# A minibinder for odorant binding protein 23

The target is odorant binding protein 23 from *Heliconius charithonia*.

Target sequence: MRVLWCLFLVTLATVYAGNVKVEYVDIPNEYIPAIEKASSECVKKLNLEEEQITLQRFLNWELSDSPNTHKYIYCLGHDSGYFAEDGTILKDKVLAIMGKYRDRVDGVIDECNKVKYDNKHEEVYRKEVCFRDLSGLYFRL

Starting binder: QDQQHEEEVQRLKNELIEQLFAALRSGEGGEERAKRLYAMLAEVKAAARAGDVAELERLRRELDAQ

The two are predicted to dock like this:
């Protein structure tokens, strides 16, 4: 009986994690040149439409759910240093830049690393969606 | 109202950032221009945080003049 109560409380905490308040977070200025350079290089090397696929449109969640979006997000995530080549979120790299949000996203990263797809590009895209939805954080330039 | 003002600030911020990144992607002016554009990005972000529409409009005119 008491073990079932503990499991029930853990389950309730997990449910409440899905009801997170949205918060907009400005990306610190010191990180922006490296991320924009990685974004620009990914668009170029993947031969994508630079007017349609931009860092700002990605951060605003304005890109369509398409194979080109998946390729771009994979390339950006890996080349910016936050995803391993196999699509794993590099937890320590992410936590190092989260500042006051570190405790908020710690468990979120672990949960989102459970997302698995056969296609690595789609998997990284879906991990980004998972992180947005579970953390409630929307990054802005 | 406050909500209308914040929406205007975000709209101007987003427009300016798009222009700045288009200029950065062009590569014109090399590293020196890129440094100035990133410095202006920092000014845009500070003005937006302050809700300073007049400063955002000034920065837009400055960018247009380049």
């Amino acid at each position: 009986m008491r073990v079932l109560w503990c499991l029930f409380l853990v389950t309730l905490a997990t449910v409440y994690a899905g009801n997170v308040k949205v918060e907009y977070v400005d990306i610190p200025n010191e990180y922006i040149p490296a991320i924009e350079k990685a974004s620009s290089e990914c668009v170029k090397k993947l031969n994508l439409e630079e007017e349609q696929i931009t860092l700002q449109r990605f951060l605003n969640w304005e890109l369509s759910d398409s194979p080109n979006t998946h390729k771009y997000i994979y390339c950006l995530g890996h080349d910016s240093g936050y995803f391993a080549e196999d699509g794993t979120i590099l937890k320590d790299k992410v936590l190092a830049i989260m500042g006051k949000y570190r405790d908020r996203v710690d468990g979120v990263i672990d949960e989102c690393n459970k997302v698995k797809y056969d296609n690595k590009h789609e998997e990284v895209y879906r991990k980004e969606v998972c992180f947005r939805d579970l953390s409630g954080l929307y990054f802005r330039l | 109202q406050d909500q209308q003002h914040e929406e205007e600030v975000q709209r101007l911020k987003n427009e300016l950032i798009e222009q700045l990144f288009a200029a950065l992607r062009s590569g014109e002016g090399g590293e020196e221009r890129a440094k100035r554009l990133y410095a202006m990005l920092a000014e845009v972000k500070a003005a937006a945080r302050a809700g300073d529409v007049a400063e955002l409009e000034r920065l837009r005119r400055e960018l247009d003049a380049q």

All structures and binding outcomes here come from computed models of the complex, not from measurements.

## Contacts along both helices

Round 1. Lys45, on binder helix 2, hydrogen-bonds to the target's Asn29 and the backbone of Ile27 and Leu141, and rests against Asn29, Ile32 and Leu141. What does Lys45Arg do?

Prediction: Computed affinity rises sharply, and this variant becomes the reference, the design on which further mutations are made. Arg45 keeps the same hydrogen-bond partners, while binder Lys13 gains a bond to the backbone of target Leu141. Arginine's broad guanidinium group probably serves several acceptors at once more easily than lysine's amine.

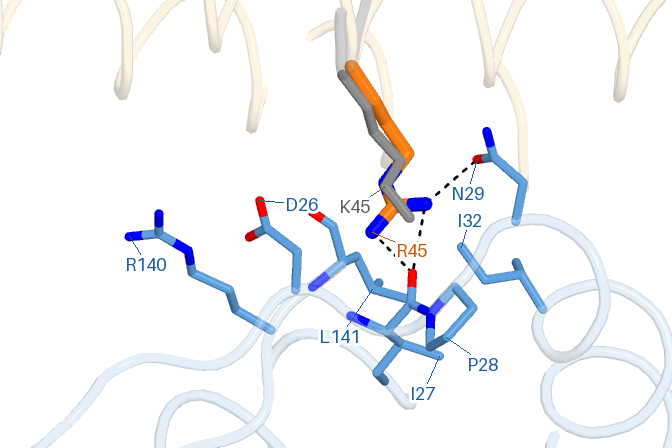
Lys45Arg, with the old side chain in gray, the new one in orange and target residues, including Ile27, Asn29 and Leu141, in blue. In every panel, a dashed line is a polar contact in that particular model; only those that persist from model to model count as bonds in the text.

Round 2. Binder Ala22 has no steady partner, and Leu41 lies against target Ile32. How do Ala22Arg and Leu41Asn fare together?

Prediction: The pair is superior by the score and joins the reference. Arg22 forms a salt bridge with target Glu51, while Asn41 only grazes Ile32 and Leu141. Among other shifts, binder Gln10, Lys13 and Glu18 gain polar contacts with target Arg140, Asp26 and Gln56, respectively. The added charge pairing may outweigh the lost packing, but neither mutation can be credited alone.

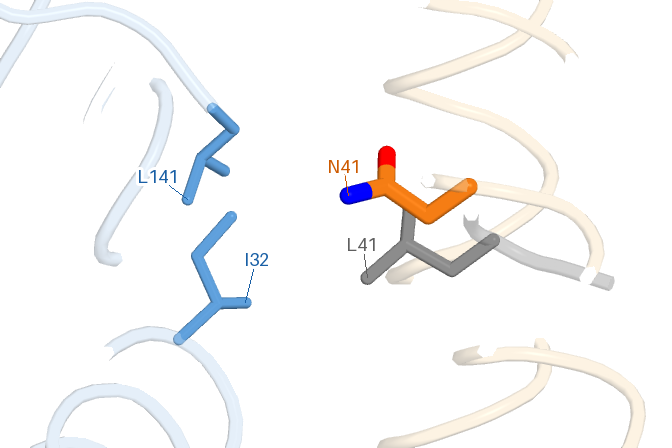
Leu41Asn beside target Ile32 and Leu141.

## Polar side chains on helix 1

Round 3. Binder Arg25 makes a salt bridge with target Glu51 and leans on Thr54. What follows from Arg25His?

Prediction: Modelled affinity falls steeply, so Arg25 stays. His25 gives up both contacts and instead touches and hydrogen-bonds to target Glu36. Shorter and mostly neutral, histidine seems a poor substitute for a long cation among these acidic residues.

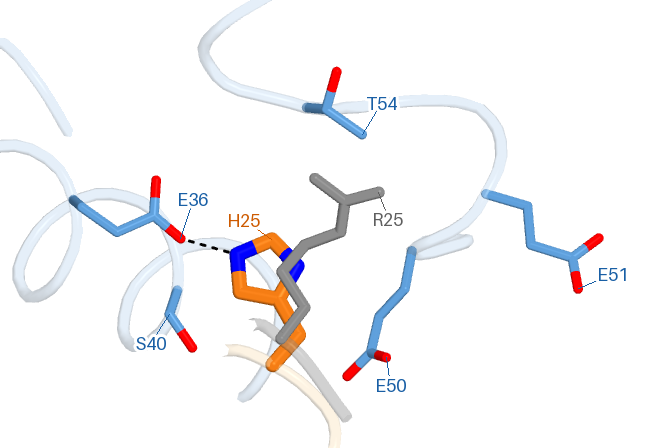
Arg25His with target Glu36, Glu51 and Thr54.

Round 4. Binder Asn14 only brushes target Gln56. Does Asn14Leu make a difference?

Prediction: The variant is about level by the score, and the reference is kept. Leu14 is just as marginal a partner for Gln56. Binder Gln10, Lys13 and Ile17 lose their respective contacts with target Arg140, Asp26 and Gln56, which suggests that these particular interactions are dispensable.

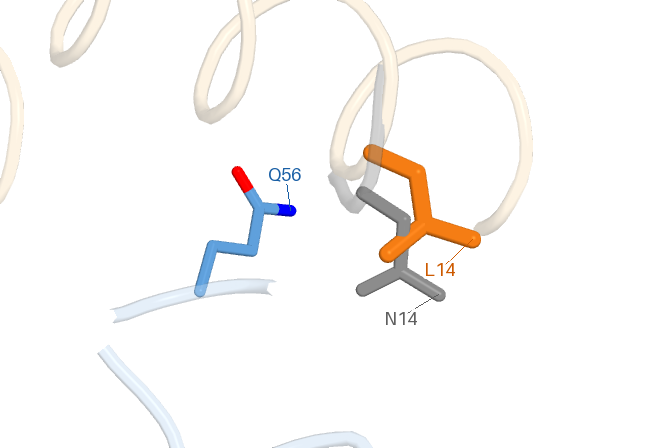
Asn14Leu next to target Gln56.

Round 5. Arg25Met puts a long, uncharged side chain where the binder's arginine meets target Glu51 and Thr54. How does it compare?

Prediction: It is far inferior by the score and is dropped. The binder can no longer be placed reliably on the target, so no new contacts can be assigned. Taken with histidine, this suggests that length alone is insufficient and that arginine's charged tip matters.

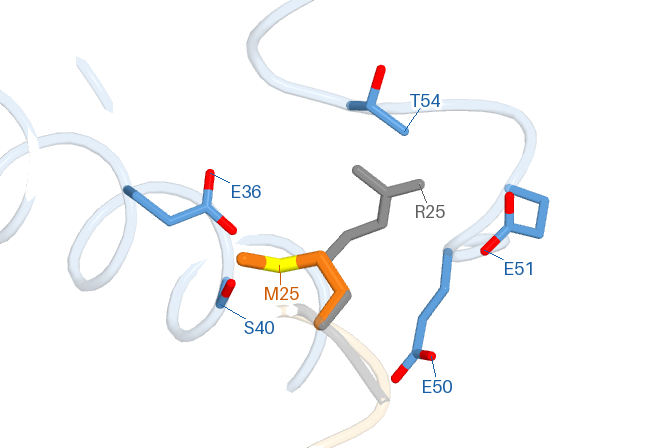
Arg25Met, laid onto the reference pose, near target Glu36, Glu51 and Thr54.

## Around target Ile32 and Leu141

Round 6. Tyr38, on binder helix 2, covers target Ile32 and Pro33. What is the effect of Tyr38Ala?

Prediction: Expected affinity falls a long way, and the tyrosine is retained. The model finds no dependable arrangement for the complex. Aromatic rings often stack well against proline, and a methyl group probably leaves this nonpolar patch uncovered.

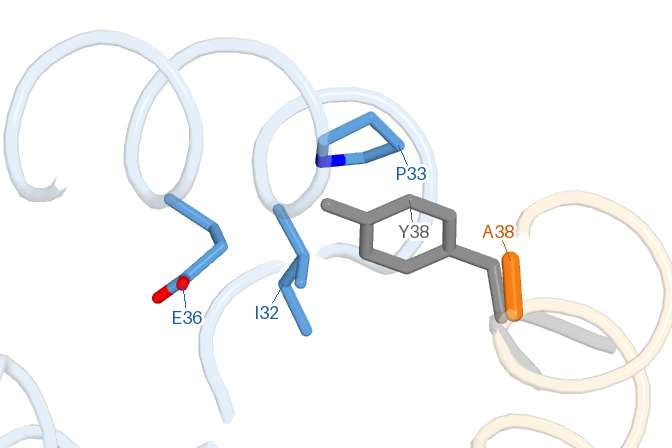
Tyr38Ala, superimposed on the reference pose, with target Ile32, Pro33 and Glu36.

Round 7. Binder Arg22 pairs with target Glu51. Binder Arg45 now forms a salt bridge with target Asp26, hydrogen-bonds to Asn29 and the Ile27 backbone, and touches Leu141. What happens with Arg22His plus Arg45Ile?

Prediction: By the score this variant is greatly inferior, so both arginines remain. Its binding geometry is uncertain. Isoleucine has no side-chain hydrogen-bond donor and histidine carries little charge, so either mutation could be responsible.

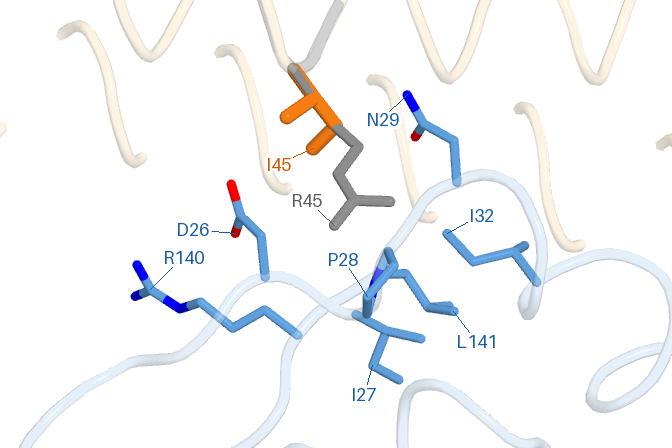
Arg45Ile, laid onto the reference pose, among target Asp26, Ile27, Asn29 and Leu141.

Round 8. Phe21, on binder helix 1, nestles against target Ile32, Glu36 and Leu141. What comes of adding a hydroxyl through Phe21Tyr?

Prediction: There is a large fall in predicted affinity, and Phe21 is kept. No trustworthy placement of the binder emerges. The site may lack room for the hydroxyl, or may bury it without a suitable hydrogen-bond partner.

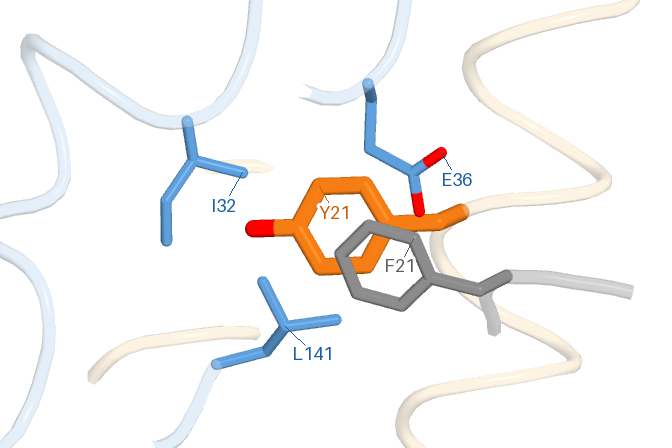
Phe21Tyr with target Ile32, Glu36 and Leu141.

Round 9. Binder Ile17 sits against target Gln56 and Leu141, while binder Arg25 engages Glu51 and Thr54. How does the combination of Ile17Met and Arg25Phe perform?

Prediction: The reference is far superior by the score and stands. The variant has no well-defined position on the target. Losing Arg25 could be enough, given rounds 3 and 5, so little can be concluded about Met17.

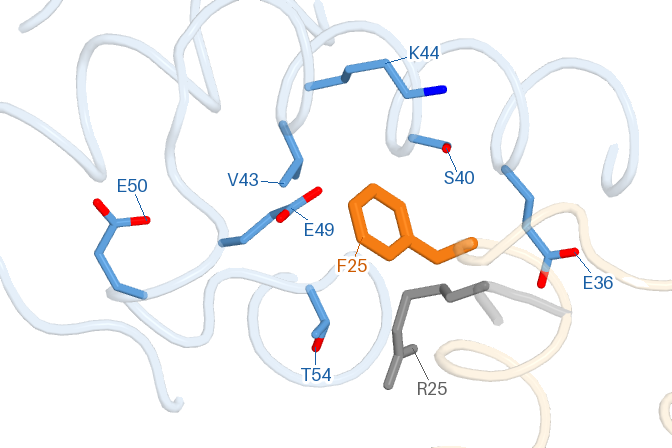
Arg25Phe amid target residues including Glu36, Ser40, Val43 and Thr54.

Round 10. Phe21Ala trims the binder ring that contacts target Ile32, Glu36 and Leu141 down to a methyl group. What is the result?

Prediction: Computed affinity falls heavily, and the mutation is discarded. The docking is too uncertain to interpret, but alanine likely leaves a hydrophobic gap. Together with tyrosine, it points to a site closely matched to phenylalanine.

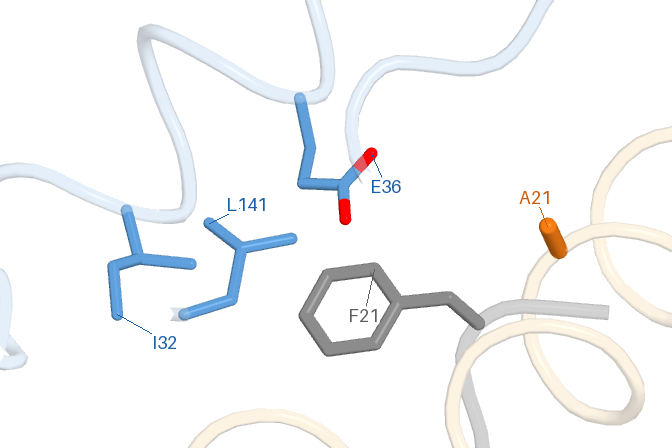
Phe21Ala facing target Ile32, Glu36 and Leu141.

Round 11. Tyr38Ile swaps the binder ring over target Ile32 and Pro33 for a branched aliphatic group. Where does that leave the design?

Prediction: It is inferior by the score and is not adopted. Ile38 still touches Pro33 and adds a backbone hydrogen bond with target Asn29, but loses Ile32. Other contacts rearrange: binder Leu24 and Arg25 settle against target Glu36, and Arg25 loses its bridge to Glu51. The penalty is smaller than with alanine, consistent with isoleucine replacing part of the ring's nonpolar surface.

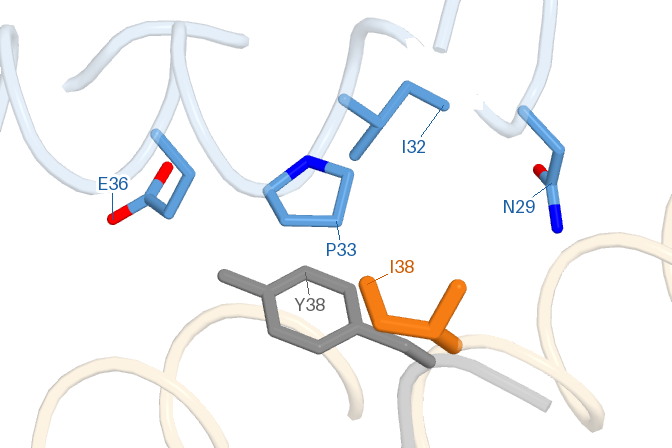
Tyr38Ile near target Asn29, Ile32 and Pro33.

## Around target Gln56, Thr54 and Asp26

Round 12. Binder Glu18 has a backbone hydrogen bond with target Gln56, and binder Phe21 contacts Ile32, Glu36 and Leu141. What do Glu18Arg and Phe21Asn do together?

Prediction: Modelled affinity falls sharply, and neither mutation is carried forward. The complex cannot be modelled with confidence. A small polar residue at position 21 is a plausible cause, given the other substitutions there, although the effect of Arg18 is not separated.

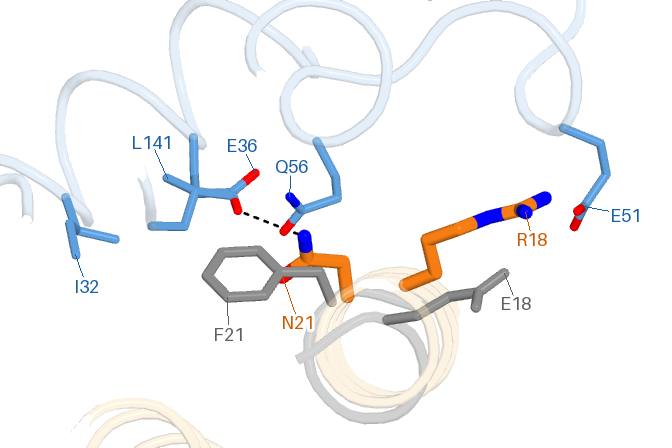
Phe21Asn and Glu18Arg with target Ile32, Glu36, Glu51, Gln56 and Leu141.

Round 13. Binder Lys13 pairs with target Asp26 but also lies near the like charge of Arg140. Binder Arg25 still meets Glu51 and Thr54. How does Lys13Gln with Arg25Ser fare?

Prediction: The double mutant is much inferior by the score, leaving the reference unchanged. No reliable binding mode is found. Any relief of repulsion from Arg140 is apparently outweighed by removing two salt-bridging side chains, and the change at position 25 might suffice alone.

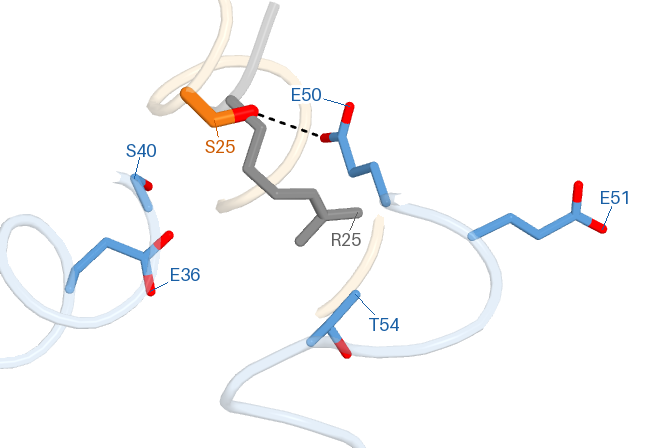
Arg25Ser alongside target Glu36, Glu51 and Thr54.

Round 14. Binder Ile17 rests on target Gln56 and Leu141. What does shortening it by one carbon, Ile17Val, bring?

Prediction: Expected affinity rises, and the variant becomes the reference. Val17 keeps both partners. Binder Lys13 trades its salt bridge with target Asp26 for a hydrogen bond to the Leu141 backbone. Binder Arg45 gains a bond to the backbone of target Arg140, while binder Gln10 loses its bond to that residue. The smaller side chain may let the target's C-terminal end settle more snugly, though the contacts of Val17 itself do not explain the gain.

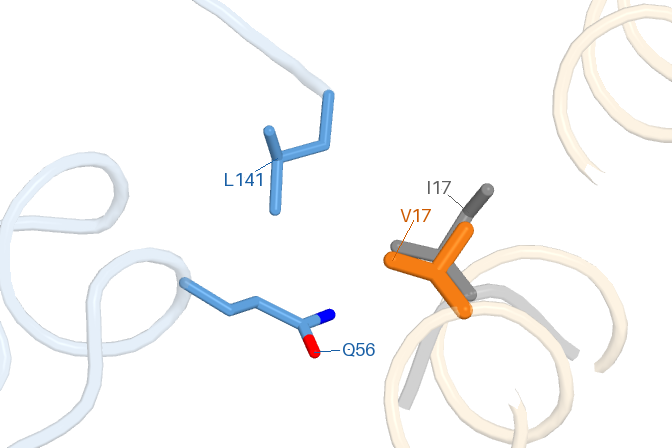
Ile17Val against target Gln56 and Leu141.

Round 15. In this reference, binder Arg25 touches target Thr54 without the Glu51 salt bridge, and binder Arg49 pairs with target Asp26. What follows from Arg25Gly and Arg49Phe?

Prediction: The score puts the pair far below the reference, and it is set aside. Gly25 only skims target Glu36 and Ser40, and Phe49 finds no lasting partner. Binder Lys13 switches back to Asp26, while Val17 and Arg45 lose their packing against target Gln56 and Leu141, respectively. The lost contacts and glycine's low helix propensity may all contribute, and the two mutations cannot be disentangled.

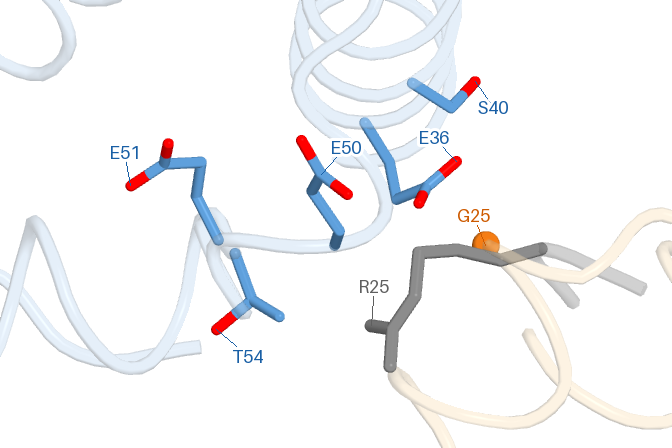
Arg25Gly with target Glu36, Ser40 and Thr54.

Round 16. Binder Arg45 lies along target Asp26 and Leu141, forms a salt bridge with Asp26, and hydrogen-bonds to Asn29 and the backbone of Ile27 and Arg140. What does Arg45Met do?

Prediction: Computed affinity falls steeply, so arginine stays. The variant's position on the target is unresolved. Methionine can imitate arginine's aliphatic stem but not its charge or hydrogen-bond donors, which suggests that the polar network is what counts here.

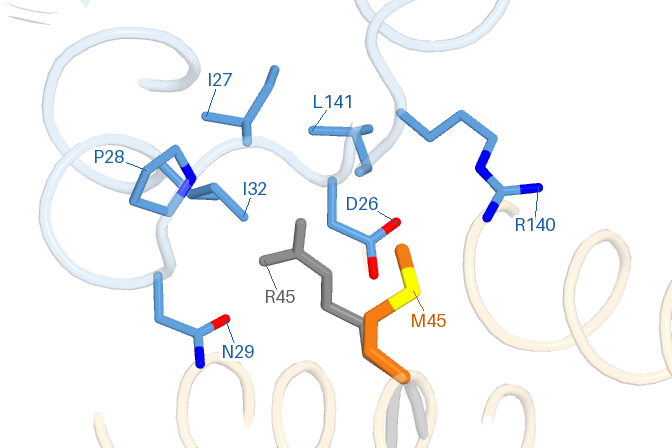
Arg45Met, overlaid on the reference pose, with target Asp26, Ile27, Asn29, Arg140 and Leu141.

## The whole interface

The best design is the one from round 14, carrying Ile17Val, Ala22Arg, Leu41Asn and Lys45Arg. It is far superior to the start by the score, and its interface is predicted with confidence.

Final binder: QDQQHEEEVQRLKNELVEQLFRALRSGEGGEERAKRLYAMNAEVRAAARAGDVAELERLRRELDAQ

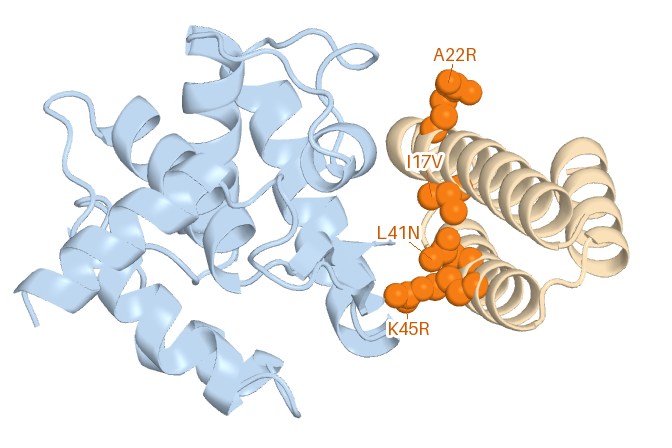
The final complex, with the target in pale blue, the binder in pale orange and the side chains that differ from the start as orange spheres.

The predictions favor a binder with a nonpolar center flanked by arginines. In the center, binder Phe21 meets target Ile32, Glu36 and Leu141, and binder Tyr38 covers Ile32 and Pro33. At position 17, valine is preferred to isoleucine against target Gln56 and Leu141.

On one flank, position 45 favors arginine over lysine or methionine, probably because it can engage target Asp26, Asn29 and the nearby backbone together. On the other, position 25 favors arginine beside target Thr54 and the neighboring glutamates, even though its salt bridge does not persist in the final model. Binder Arg22 and Arg49 add bridges to target Glu51 and Asp26, but neither is tested alone. Position 14 accepts either asparagine or leucine.

The predictions argue against shrinking either aromatic ring, adding polarity at position 21, or replacing Arg25 or Arg45 with an uncharged residue, even a long one.